# Mutational analysis of a nanobody designed against a FluMu N-terminal domain-containing protein

Target sequence: MDTPEGKENMENGKPDDAKTGTPPKPKPAAKVLGHVLTKGHSIKLHEGDTVITCAEPGFMRAGMKHPHMKVHPKGSLTEEQLKMLRAEPKISVIEIGG

Starting nanobody (VHH): EVQVVESGGGLVQPGGSLRLSCAASGFTSSSNRNSMAWYRQAPGNQHERVAIILIVDIVIYPDSVKGRFTISRDNAKNTGYLQMNSLKSEDTAVYYCARSKNGNYVSDEDYYWGQGTQVTVSS

The two are predicted to dock like this:
């Protein structure tokens, strides 16, 4: 019944606005959710997913064919696969999140 | 030296539009295709990524702005843009441009950041 509100003055130092610099970073626990837009499709993206693009769709590497772009769920690629894909000039491995 | 400067903020009524620009200098021609993002932060809130454009022009938006905001860029001019339409009071924030240092990574620690531009949506 009696729950005190937790609103208190935030007294920690404000960002120094006199310096060009780094804006506040996202909190580590936040999940960034968004939609990847492709040709006529909208694909939901979750924190931890990997976006893999390929300059030559159909190219085989790391035991799979690569379309122009694919969202790979968190944990669906092994470290060995990622190592091989990162080394390939035709492939871009893009990790979302901090 | 790499510099990132936002512009185009201002005061606008609900339902209005603004176009933000992000001018960058000091990048090589190959690195101006790196990922670029827009973040915003309102007082008392955590900042949030509202748009990102990846290498090969793949774009990502959260639900809060999808359909209203459009990120784009002109790699030859080393300039990015955020077109904001159908603005709402909850879009009021400082908007920051972030340019990726490394084209294959999208991380807070791998960005060059601007100083921010204020957007105020108010009746």

The target is a Mu-like prophage FluMu N-terminal domain-containing protein from Acetobacteraceae, or possibly one domain of it. All structures and binding outcomes here are computed, not measured. Numbering runs sequentially along each chain and follows no antibody scheme.

The site lies mostly on β-strands, including the target's Leu33–Leu37 and Ser92–Ile96 segments and nearby Leu45 and Thr53. The starting nanobody meets it mainly through CDR2, with further contacts from the framework and CDR3. Each mutant is made from, and compared with, the best design so far, called the template.

## 1. S30D

Binder Ser30, in CDR1, has no stable contact with the target. Replacing it with aspartate leaves computed binding about the same, and the template stays. Asp30 also finds no partner, so the added charge is probably too distant to matter.

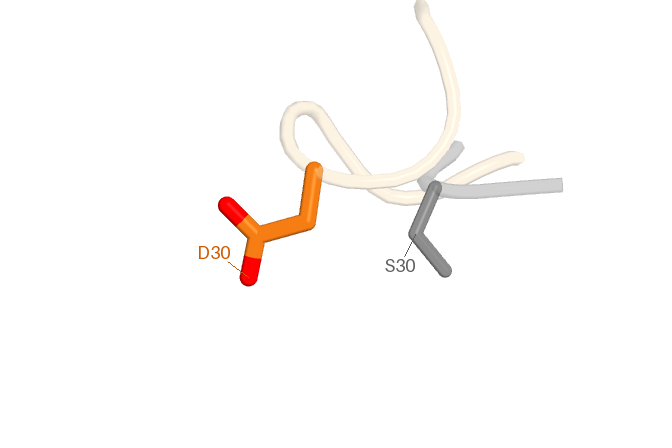
S30D, with the old side chain gray and the new one orange; target residues, blue in close-ups, are too distant to be drawn here. Here and below, any dashes link polar atoms that lie close in one sampled model; a bond that most other predictions lack is treated as absent in the text.

## 2. Y105R

Binder Tyr105, in CDR3, makes no lasting target contact. The arginine mutant scores about level with the template and is not kept. Arg105 forms a salt bridge with target Glu95, while binder Tyr39 and Val106 gain hydrogen bonds to the backbone of target Gly98 and Gly97, respectively. The cost of removing water from these polar groups may offset their pairing.

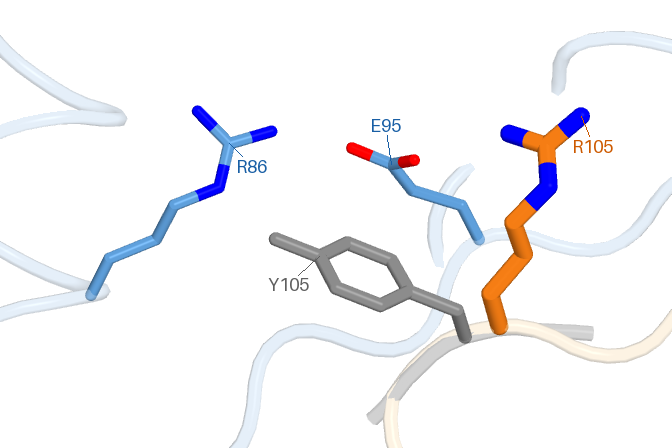
Y105R with target Arg86 and Glu95.

## 3. I60N and D108L

Binder Ile60, in CDR2, rests against target Gly34, His35, Val36 and Leu45, whereas Asp108 in CDR3 has no regular partner. The mutant is predicted to bind worse and is dropped. It cannot be placed reliably on the target. A polar amide plausibly suits this largely nonpolar patch poorly, although D108L may also contribute.

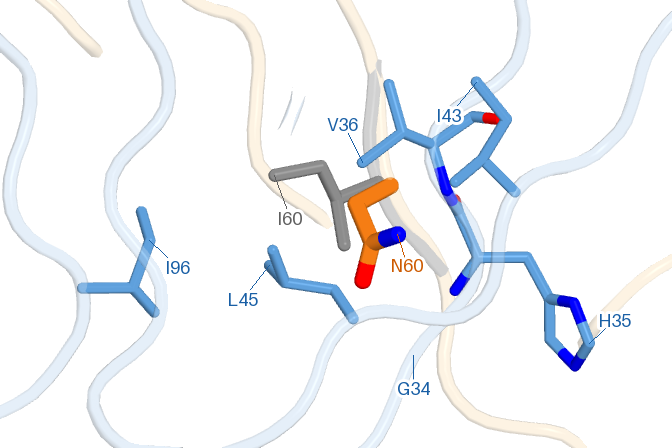
I60N laid onto the template's pose, with target Gly34, His35, Val36, Ile43, Leu45 and Ile96.

## 4. Y105R and Y111K

Neither of these CDR3 tyrosines touches the target consistently. With both replaced, the modelled interaction gets stronger, and this mutant becomes the template.

Arg105 lies against target Glu95 and forms a salt bridge with it. The pose shifts: binder Ile58 moves from target Met69 to Thr53 and Ile94, and binder Leu54 leaves Ile94. Since Y105R alone makes little difference, Y111K appears to matter, by itself or in combination. Lys111 has no stable target partner, so its contacts do not explain how.

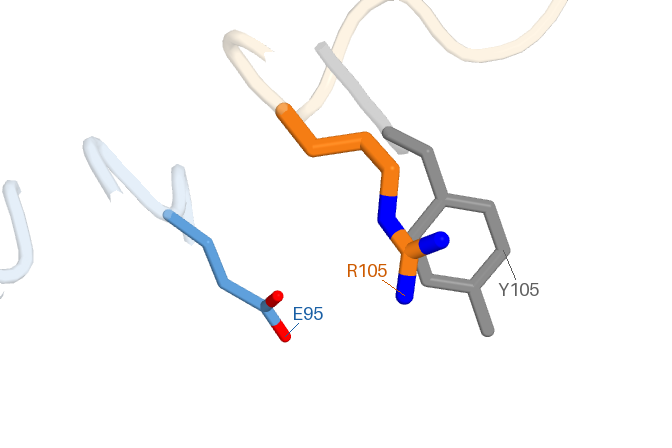
Y105R beside target Glu95, with the previous binder laid onto the new pose.

## 5. I58L and I60V

Binder Ile58 now touches target Thr53 and Ile94, and binder Ile60 covers target Gly34, Val36 and Leu45. The two mutations bring no clear predicted change and are not retained. In a shifted pose, Leu58 reaches target Val36, Val51 and Ile94, while the shorter Val60 loses Val36. A gain at one position may cancel a loss at the other.

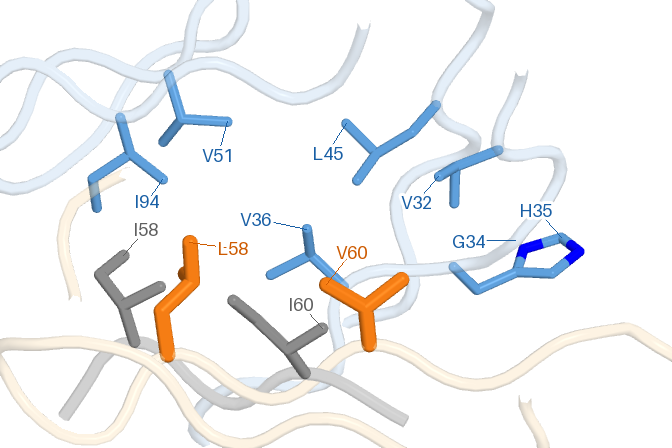
I58L and I60V among target residues including Gly34, Val36, Leu45, Val51 and Ile94.

## 6. I55T and Y61E

In CDR2, Ile55 contacts target Ile94, while Tyr61 lies against target Leu37 and shares a backbone hydrogen bond with target His35. Computed binding goes down for this pair, so the template stands.

Thr55 still meets Ile94, but Glu61 only grazes target Leu33, Gly34 and His35. As the pose shifts, binder Val106 also loses its backbone bond to target Glu95. Exchanging a ring that covers a leucine for a carboxylate is a likely cause, though I55T is not tested separately.

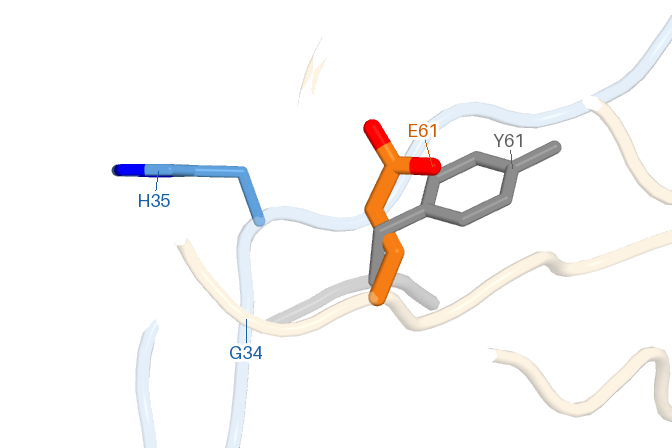
Y61E near target Gly34 and His35, with the template laid onto the new pose.

## 7. E109K

Binder Glu109, in CDR3, has no persistent target contact. Reversing its charge leaves the modelled interaction essentially unchanged, and the mutation is set aside. Binder Ile58 picks up target Val36 in a shifted pose, but Lys109 remains unengaged, suggesting that charge here matters little.

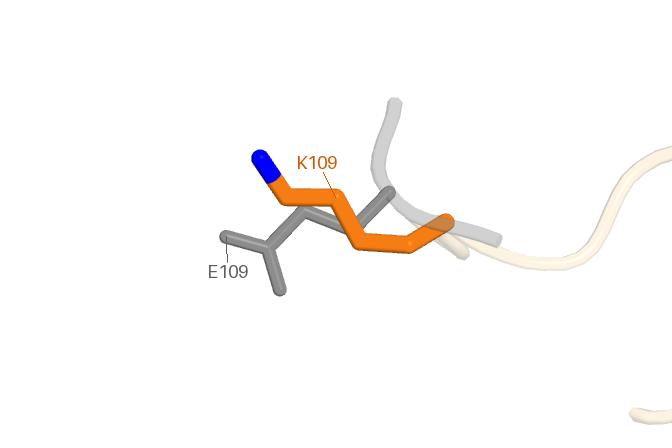
E109K, with no target residue near enough to be drawn.

## 8. V59M and V106L

Binder Val59 makes a backbone hydrogen bond with target Leu37. Binder Val106 makes one with target Glu95 and also touches target Ile96. The result is a predicted gain, and both mutations enter the template.

Met59 keeps its backbone bond. Leu106 retains the valine's contacts, reaches target Leu33 and adds a backbone bond to target Gly97. The pose shifts, bringing binder Ile58 against target Val36 and binder Asp63 against target His35. The longer leucine may better span the nonpolar surface formed by Leu33 and Ile96, but neither mutation can take sole credit.

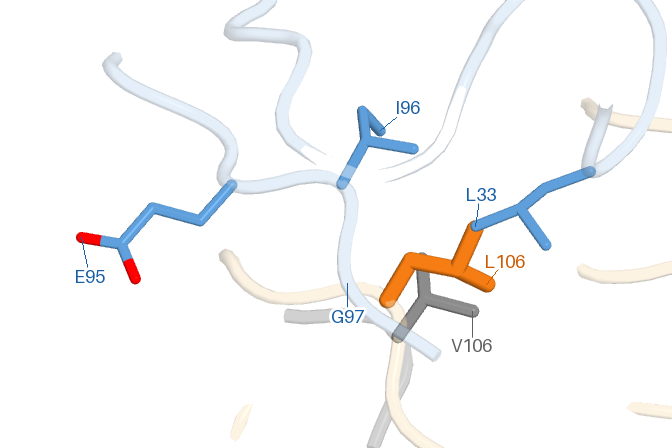
V106L with target Leu33, Glu95, Ile96 and Gly97, the previous binder laid onto the new pose.

## 9. I55F and N104T

Binder Ile55 sits against target Ile94, and Asn104 in CDR3 pairs through its backbone with target Glu95. This mutant scores far below the template and is discarded.

Phe55 lies on target Ala55 and Ser92 instead, and Thr104 loses the backbone bond, only brushing target Pro89 and Ser92. Binder Ile58 slips from target Val36 and Ile94 back to Met69. The bulky ring may push CDR2 off its hydrophobic patch, or the β-branched threonine may disturb CDR3.

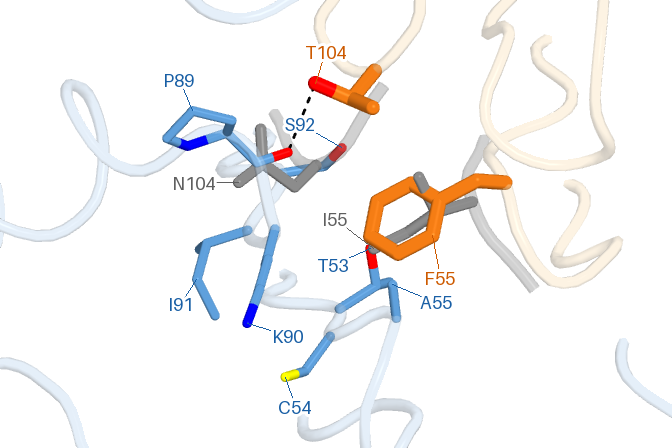
I55F and N104T near target Thr53, Ala55, Pro89 and Ser92, with the template laid onto the new pose.

## 10. I58E and Y112N

Binder Ile58 nestles among target Val36, Thr53 and Ile94, while Tyr112 in CDR3 makes no sustained contact. The mutations cause a large predicted loss and are rejected. No dependable pose emerges. Burying a carboxylate among mostly nonpolar side chains is probably costly, and losing Tyr112 could also alter the loop's shape.

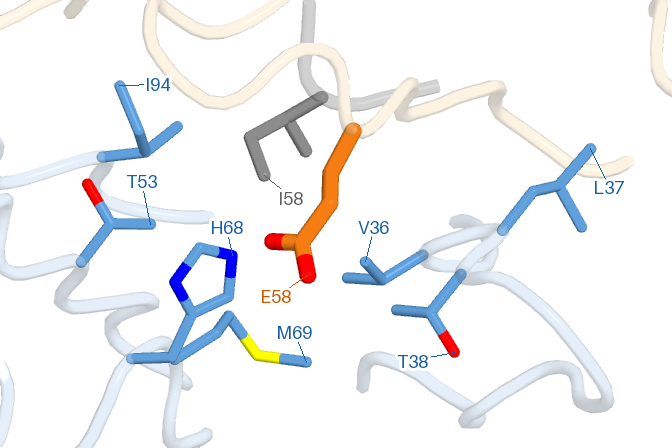
I58E with target residues including Val36, Thr53, Met69 and Ile94.

## 11. V56Y and E109S

Binder Val56, in CDR2, touches target Thr53, and binder Glu109 has no steady partner. Computed binding falls sharply, leaving the template in place. The mutant's position on the target is uncertain. Because position 109 tolerates lysine in mutant 7, suspicion falls on Tyr56, which may be too large for the space beside Thr53.

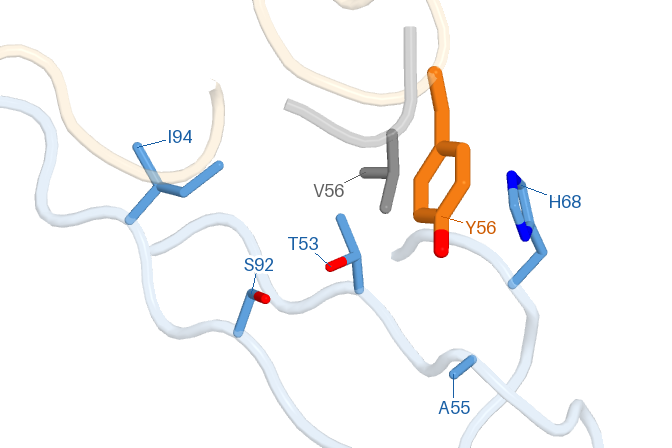
V56Y with target Thr53, Ala55, His68, Ser92 and Ile94.

## 12. Y61F and L106R

Binder Tyr61 engages target His35 and Leu37. Binder Leu106 covers target Leu33 and Ile96 and bonds to the backbone of Glu95 and Gly97. The mutant is predicted to bind far worse and is not carried forward.

The nanobody adopts a different pose, in which Phe61 preserves the tyrosine's contacts. Arg106 loses those of the leucine and lies against target Arg86, close to a like charge. Lost hydrophobic contact and repulsion offer a likely explanation, though removing the Tyr61 hydroxyl may also have a cost.

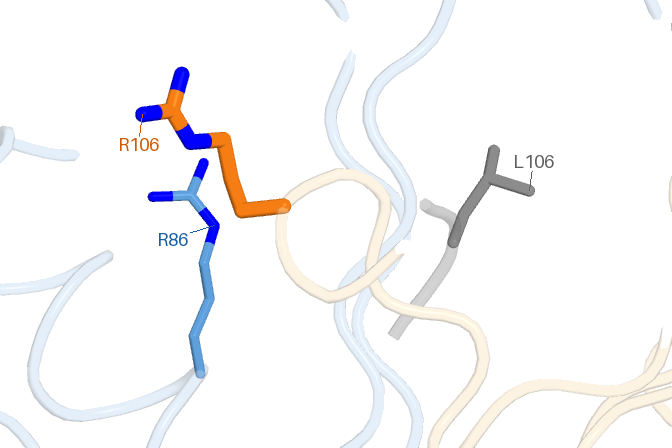
L106R beside target Arg86, with the template laid onto the new pose.

## 13. I58L

Binder Ile58, which contacts target Val36, Thr53 and Ile94, is here changed alone. Computed binding goes up by a large margin, and the mutant becomes the template.

With a shift in pose, Leu58 keeps Val36 and Ile94 and trades Thr53 for target Val51. Leucine branches farther from the backbone than isoleucine, which seems to suit this wholly aliphatic cluster. The same contacts bring no predicted gain in mutant 5, so either I60V masks the benefit there or the benefit depends on Met59 and Leu106.

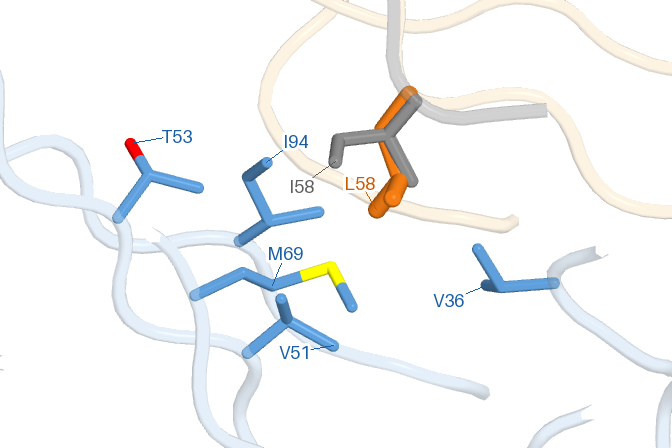
I58L with target Val36, Val51, Thr53, Met69 and Ile94.

## 14. I55V and Y61W

Binder Ile55 meets target Ile94, and binder Tyr61 rests on target Leu37 while bonding to the His35 backbone. The modelled interaction gets much weaker, and the template is retained. The pose shifts, yet Val55 and Trp61 keep the same partners, so the contacts do not explain the loss. A smaller residue at 55 or a larger ring at 61 may simply fit less closely.

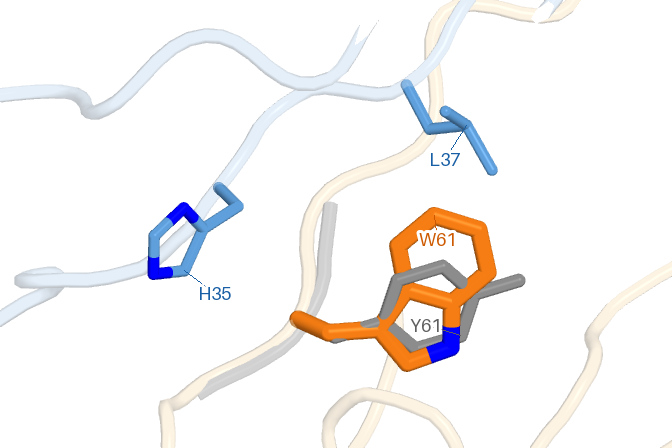
Y61W with target His35 and Leu37, the template laid onto the new pose.

## 15. M59V and Y61H

In this template, binder Met59 only skims target His35, Val36 and Leu37, while binder Tyr61 maintains its His35 and Leu37 contacts. The double mutant scores far below the template and is dropped.

Both new residues keep those partners. In the shifted pose, binder Asp63 no longer lies against target His35, and binder Tyr39, His47 and Trp113 meet target Pro26. The smaller, more polar His61 may cover Leu37 less well, although reverting position 59 could contribute.

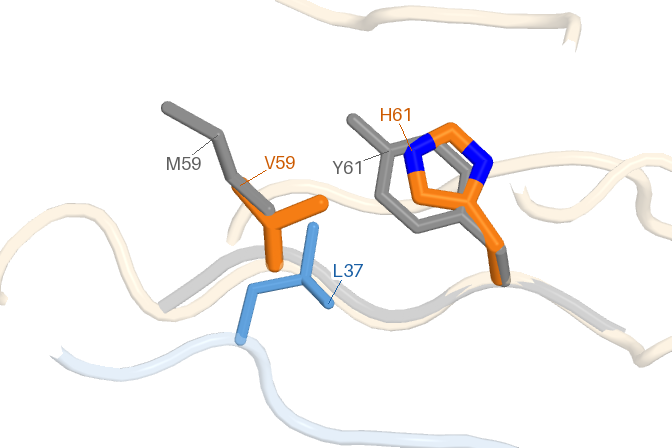
M59V and Y61H around target Leu37, with the template laid onto the new pose.

## 16. M59Y and N104F

Binder Met59 lightly contacts the target's His35–Leu37 stretch, and binder Asn104 shares a backbone bond with target Glu95. Placing aromatic residues at both positions gives a large predicted loss, and neither is kept. The mutant has no well-defined pose. Either ring could obstruct the close approach that backbone pairing requires.

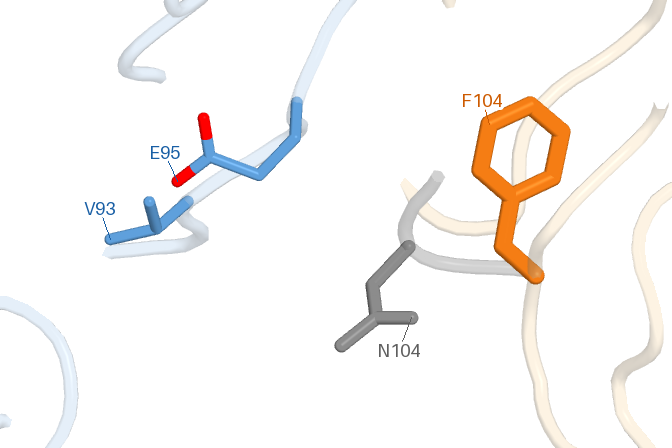
N104F laid onto the template's pose, with target Val93 and Glu95.

## Final design and target preferences

The best design is mutant 13, which carries I58L, V59M, Y105R, V106L and Y111K. It is predicted to bind far better than the starting nanobody, and its interface is modelled with confidence.

Final sequence: EVQVVESGGGLVQPGGSLRLSCAASGFTSSSNRNSMAWYRQAPGNQHERVAIILIVDLMIYPDSVKGRFTISRDNAKNTGYLQMNSLKSEDTAVYYCARSKNGNRLSDEDKYWGQGTQVTVSS

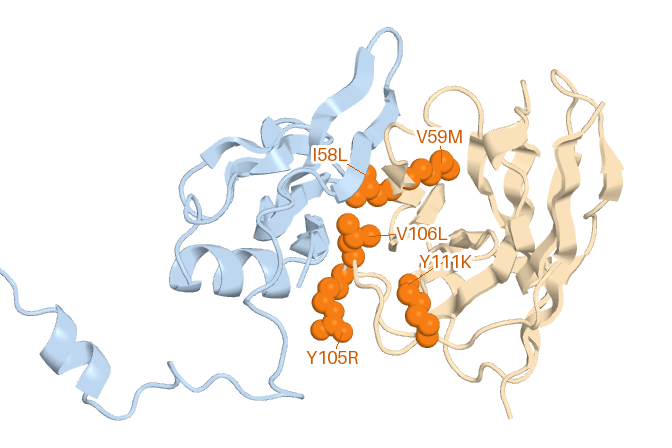
The final complex, with the target pale blue, the binder pale orange and side chains that differ from the start shown as orange spheres.

The predictions favor a binder that pairs its backbone with the target's strands and covers their nonpolar side chains with medium-sized aliphatic residues. In CDR2, the clearest preference is for leucine at 58, against target Val36, Val51 and Ile94. Around it, binder Ile55 meets target Ile94, Val56 meets target Thr53, and Ile60 meets target Gly34 and Leu45. Binder Tyr61 bonds to the backbone of target His35 and covers Leu37, supported by framework Asp63 and Lys66. Every mutant replacing this tyrosine scores lower, though each carries a second mutation.

In CDR3, the favored arrangement has Asn104 pairing with the backbone of target Glu95, and Leu106 pairing with target Glu95 and Gly97 while covering Leu33 and Ile96. Arg105 and Lys111 give a predicted gain together, but neither is a steady contact in the final interface.

The models argue against polar or charged residues at binder positions 58, 60 and 106, and against aromatic bulk at 55, 56, 59 and 104, although these inferences all rest on double mutants. Charge changes at binder positions 30 and 109 offer little. Overall, the predictions favor closely fitted hydrophobic side chains that leave the backbone pairing intact.